# Mutating a nanobody against HPr

The target was the phosphocarrier protein HPr, from the Terrabacteria group: MISGDVMVMNKSGLHARPAAMLVKTASDYKSTVNIEFNGRKGNAKSIIAVLALGVNNGARIKVSVDGEDEQAAFDAIIKLIETMKE

The starting nanobody, numbered sequentially rather than by an antibody scheme, was: QVQLQESGGGLVQAGGSLRLSCAASGHTSGYNIRGWFRQAPGKEREFVGAINWTNGDTSYADSVKDRFTISRDNAKNTVYLEMNNLKPEDTAVYYCAAFREDIGSGLDPDKFFYWGQGTQVTVSS

All structures and binding effects described here, however plausible, were computed rather than measured.

## 1. S59K + I103K

S59K + I103K ranked worse than the starting design, which remained the current lead. In CDR3, I103 had rested against target A20, V23, K24 and I47, whereas lysine found no stable partner. Losing that largely nonpolar contact probably outweighed the closer fit of K59, in CDR2, against target I48, A49 and A52.

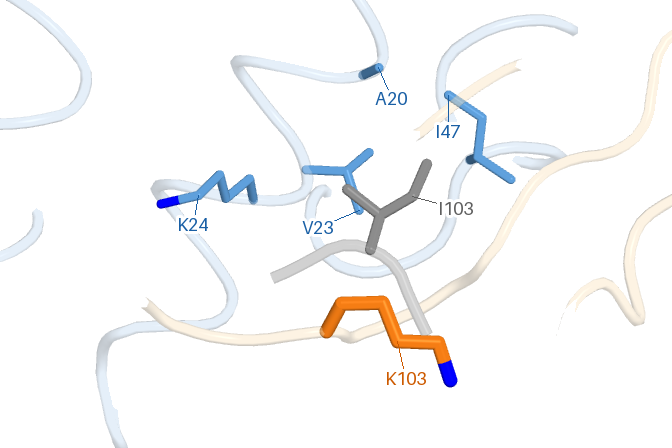
I103K, with the old side chain in gray, the new one in orange, and target A20, V23, K24 and I47 in blue. The close-ups each come from a single predicted structure, whose polar contacts are dashed; the description keeps to bonds found in a majority of the models.

## 2. A50M + D110E

A50M + D110E was predicted to diminish binding. Methionine in CDR2 kept alanine's contact with target I48 and also reached L51. In CDR3, glutamate preserved the negative charge but lost the salt bridge to target R17, perhaps because of its extra length. Either mutation could have been responsible.

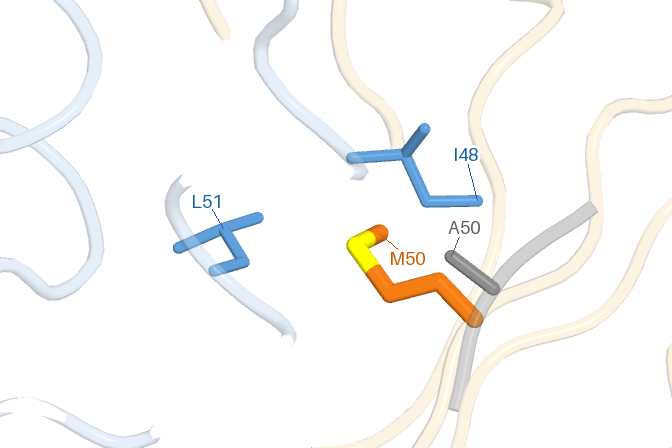
A50M beside target I48 and L51.

## 3. N52D + G104D

N52D + G104D ranked worse. Binder position 52, in CDR2, only grazed target I48 before and after. In CDR3, D104 brushed target K24 without forming a salt bridge, while its neighbor I103 lost contact with target I47. Replacing a flexible glycine may have disturbed the loop.

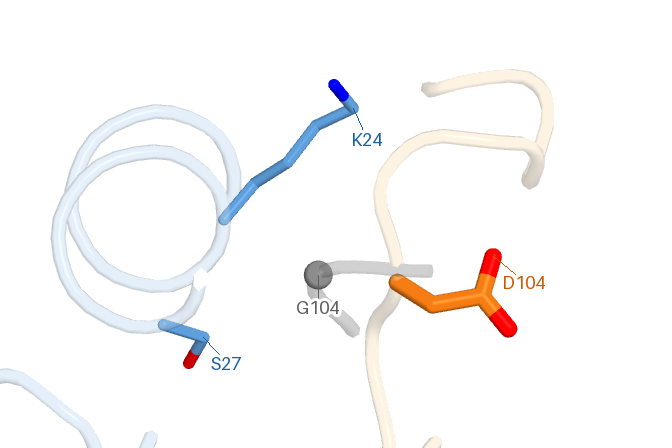
G104D with target K24 and S27.

## 4. F99Y + F113Y

F99Y + F113Y left predicted binding about the same. Both CDR3 rings stayed against the target, and each gained a hydrogen bond to its backbone, Y99 at A16 and Y113 at R17. Framework F37 also picked up target H15. The new bonds may merely have repaid the cost of taking hydroxyl groups out of water.

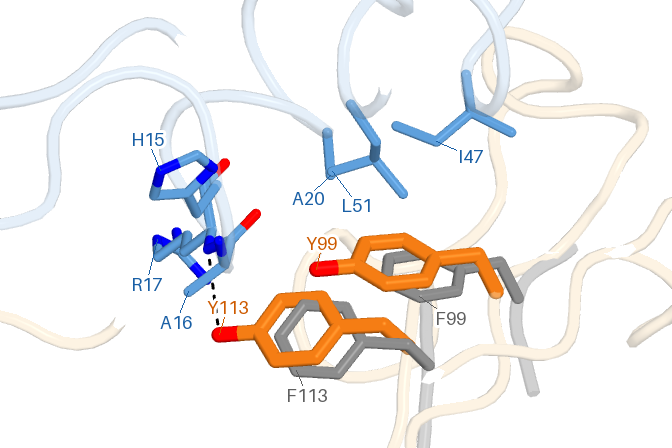
F99Y + F113Y among target H15, A16, R17, A20, I47 and L51.

## 5. N52T + F113Y

N52T + F113Y ranked about level with the current lead. Threonine, like asparagine, only skimmed target I48. Tyrosine retained the ring's contacts with target A16 and R17 and added A20, leaving the local chemistry much as it was.

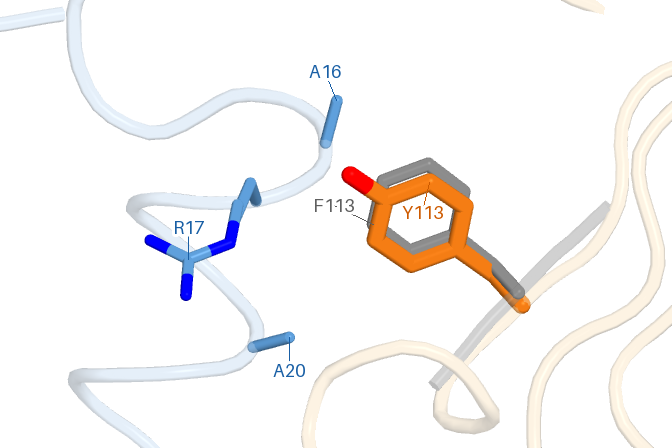
F113Y beside target A16, R17 and A20.

## 6. I103S + G104F

I103S + G104F was expected to reduce affinity. Small, polar serine gave up all of isoleucine's contacts, and the adjacent phenylalanine recovered only target V23 and K24. The binder also shifted, separating framework E44 from target K11 and binder F112 from target K24. Bulk placed one position along was apparently no substitute for I103.

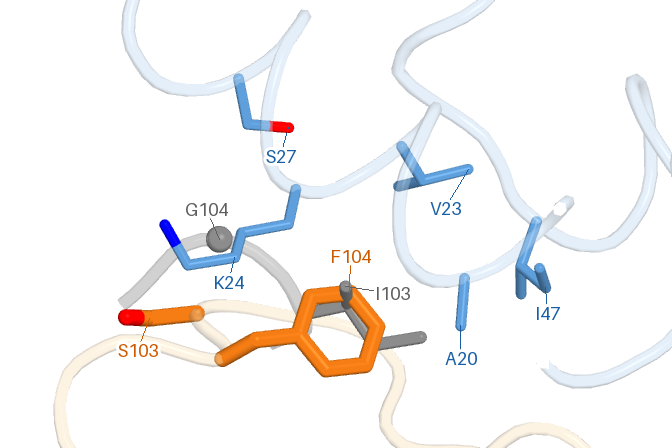
I103S + G104F with target A20, V23, K24, S27 and I47.

## 7. F99P + F112H

F99P + F112H ranked far worse. In CDR3, F99 had covered target A16, I47 and L51, and F112 had covered target A20, M21 and K24. The variant could not be placed reliably, so its contacts were unknown. Losing two hydrophobic rings and constraining the backbone with proline were both plausible causes.

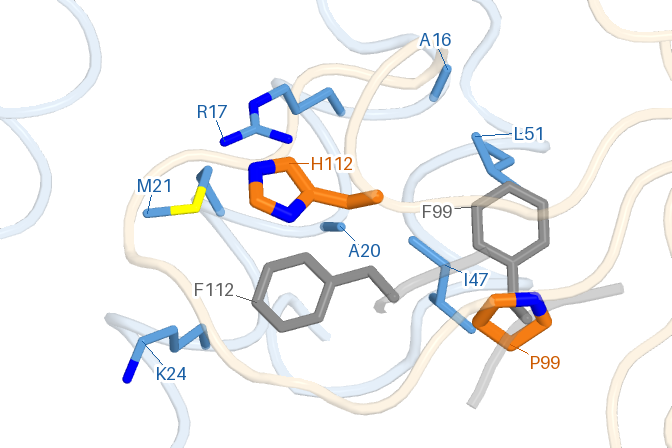
F99P + F112H laid onto the earlier design's pose, with target A16, R17, A20, M21, K24, I47 and L51.

## 8. F99Y + I103Y

With F99Y + I103Y, expected affinity hardly moved. Y99 kept phenylalanine's partners, Y103 held target A20, V23 and K24 but not I47, and binder F37 gained target H15. Unlike lysine or serine, an aromatic ring seemed able to supply the nonpolar surface needed at position 103.

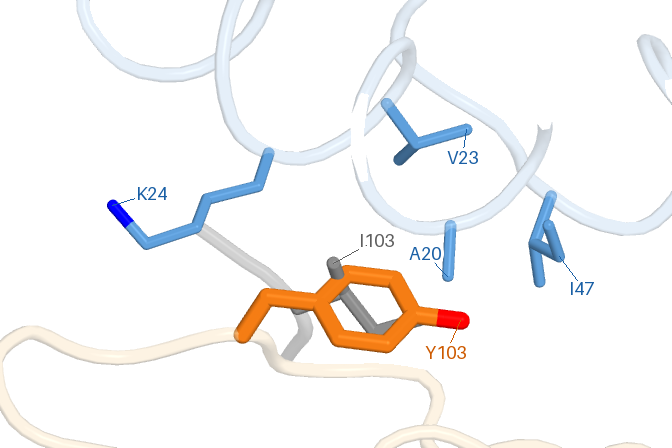
I103Y beside target A20, V23, K24 and I47.

## 9. S105T + F113Y

S105T + F113Y made no appreciable difference to the ranking. In CDR3, S105 had lacked a lasting partner, and threonine only brushed target K24. Y113 lay against target A16 and R17, just as phenylalanine had.

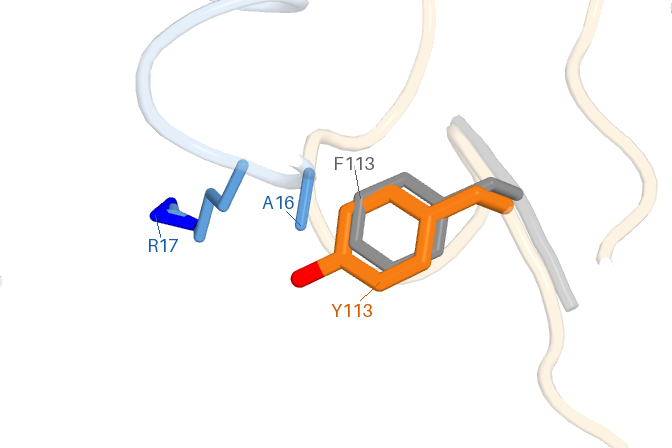
F113Y with target A16 and R17.

## 10. S59L + D110Q

S59L + D110Q was predicted to diminish binding. Leucine settled against target I48 and A52, but neutral glutamine could not keep the salt bridge to target R17. Binder E44, F99 and I103 also lost their respective contacts with target K11, A16 and A20, suggesting a wider loosening of the interface.

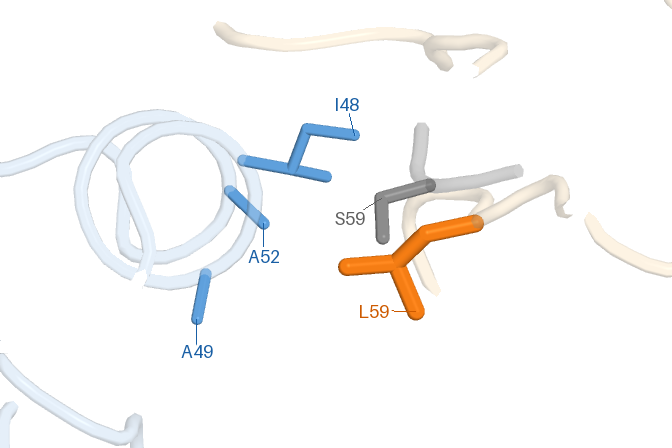
S59L beside target I48, A49 and A52.

## 11. G104L + F112S

G104L + F112S ranked worse. Leucine scarcely reached target S27. Serine traded the ring's coverage of target A20, M21 and K24 for a glancing contact with A20, and was probably too small and polar for that surface, although replacing glycine may also have cost something.

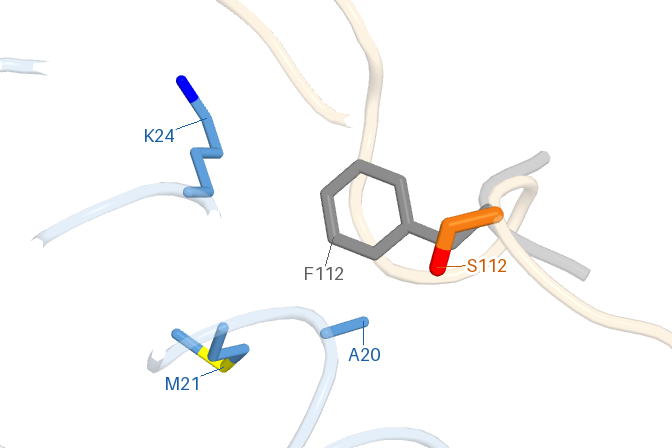
F112S with target A20, M21 and K24.

## 12. S59V + E101D

S59V + E101D was predicted to boost binding and became the current lead. Valine sat against target I48 and A52, nonpolar residues that serine had hardly reached. Position 101, in CDR3, had no stable target contact before or after, and binder D110 lost its salt bridge to target R17. Valine offered the more visible explanation, but an indirect effect of D101 on the loop was also possible.

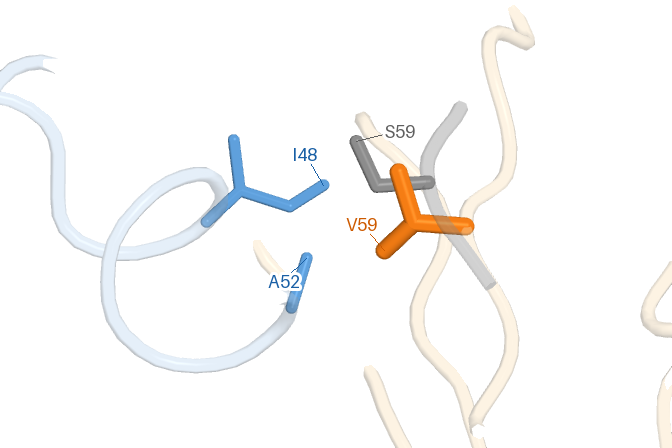
S59V beside target I48 and A52.

## 13. I33Y + F112V

Adding I33Y + F112V gave a variant that ranked better and took over as the current lead. In CDR1, Y33 kept target I48 but lost I47, while V112 retained only target A20.

Elsewhere, framework F47 gained a backbone hydrogen bond to target H15, and both F47 and binder F99 reached target I48. Binder A50, V59 and F99 lost target I48, A52 and A16, respectively. The mutated residues' own contacts did not explain the gain, which may have come from this rearrangement.

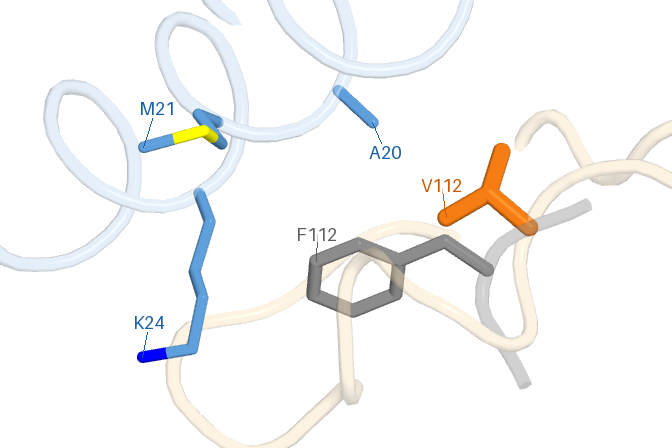
F112V with target A20, M21 and K24.

## 14. F99Y + V112R

F99Y + V112R was expected to reduce affinity relative to the current lead. Y99 kept target I47, I48 and L51, and R112 touched target I47 as well as A20. Binder D101 gained hydrogen bonds to target S46 and the I47 backbone, but binder I103 lost target V23, K24 and I47. The long arginine may have displaced I103, a loss the new polar contacts apparently could not offset.

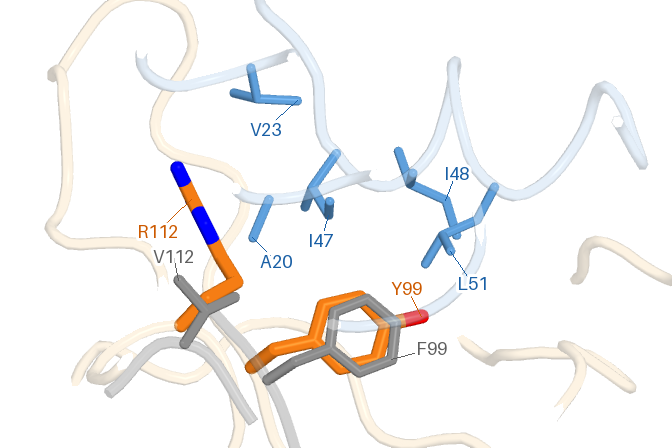
F99Y + V112R among target A20, V23, I47, I48 and L51.

## 15. G104R + F113T

G104R + F113T ranked far worse. Arginine leaned on target S27, but threonine kept none of the ring's contacts, by then with target A16, I47 and L51. In the framework, E44 lost target S12, and F47 lost both target I48 and its hydrogen bond to H15. A ring at 113 may have helped seat the whole binder, though its removal was not tested alone.

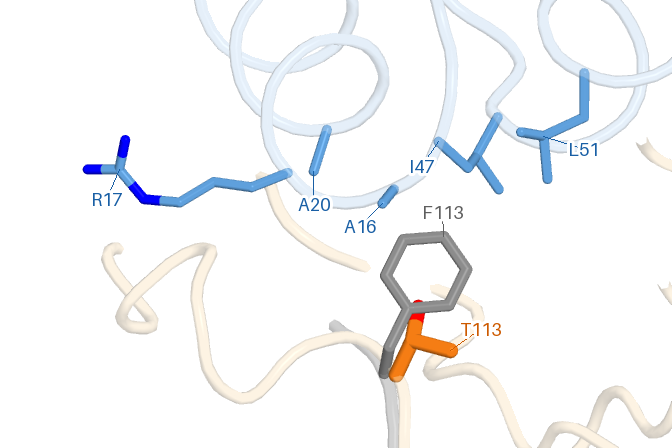
F113T with target A16, R17, A20, I47 and L51.

## 16. V59S + S105G

Predicted binding was essentially unchanged by V59S + S105G, and the current lead stayed. The restored serine still touched target I48. Glycine lost target D28 but preserved the backbone hydrogen bond to target K24. Neither replaced side chain appeared essential in this background.

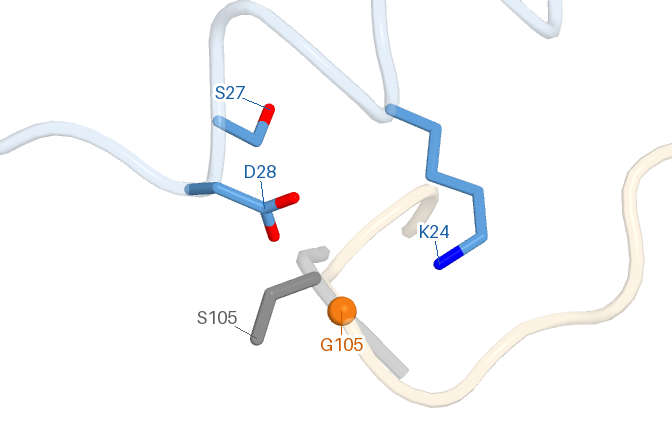
S105G beside target K24, S27 and D28.

## 17. P109I + F113Y

P109I + F113Y was expected to enhance affinity and became the current lead. In CDR3, isoleucine kept proline's contacts with target M21 and K24 and extended to R17 and A20. Y113 gave up target I47 and L51 but stayed against A16 and hydrogen-bonded to its backbone. Binder I103 and L107 gained backbone hydrogen bonds to target S27 and K24, respectively. Replacing proline may have let the loop settle closer, although the two mutations' contributions could not be separated.

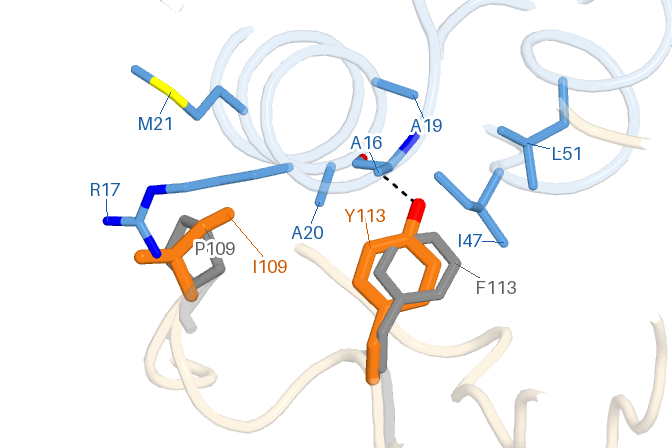
P109I + F113Y among target A16, R17, A19, A20, M21, I47 and L51.

## The final design and what HPr wanted

The best design carried I33Y + S59V + E101D + P109I + F112V + F113Y. It ranked far better than the start, and its interface was confidently predicted.

Its sequence was: QVQLQESGGGLVQAGGSLRLSCAASGHTSGYNYRGWFRQAPGKEREFVGAINWTNGDTVYADSVKDRFTISRDNAKNTVYLEMNNLKPEDTAVYYCAAFRDDIGSGLDIDKVYYWGQGTQVTVSS

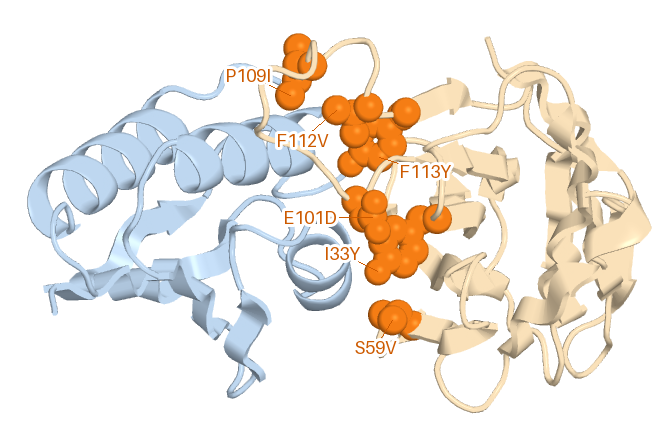
The final complex, with the target in pale blue, the binder in pale orange, and side chains that differ from the start as orange spheres.

The predictions favored nonpolar coverage of two helical patches on HPr. On the first, target I47, I48, L51 and A52 were met mainly by aromatic rings, the binder's Y33, F37, F47 and F99. Tyrosine was tolerated at 99, and either valine or serine at nearby 59.

On the second, around target A16 to K24, they favored a substantial hydrophobic side chain at binder 103, a ring at 113, and the combinations that brought isoleucine to 109 and compact valine to 112. Framework W115 also covered target A16. Backbone hydrogen bonds and salt bridges from binder D62 and D110 to target R40 and R17 completed the final interface, although one improvement had come despite losing the R17 bridge.

The predictions disfavored variants with lysine or serine at binder 103, proline at 99, serine, histidine or arginine at 112, threonine at 113, or replacements for G104 or D110. Because mutations came in pairs, each warning was an inference. Overall, new contacts tended not to pay when they came at the expense of I103's hydrophobic contacts or the ring at 113.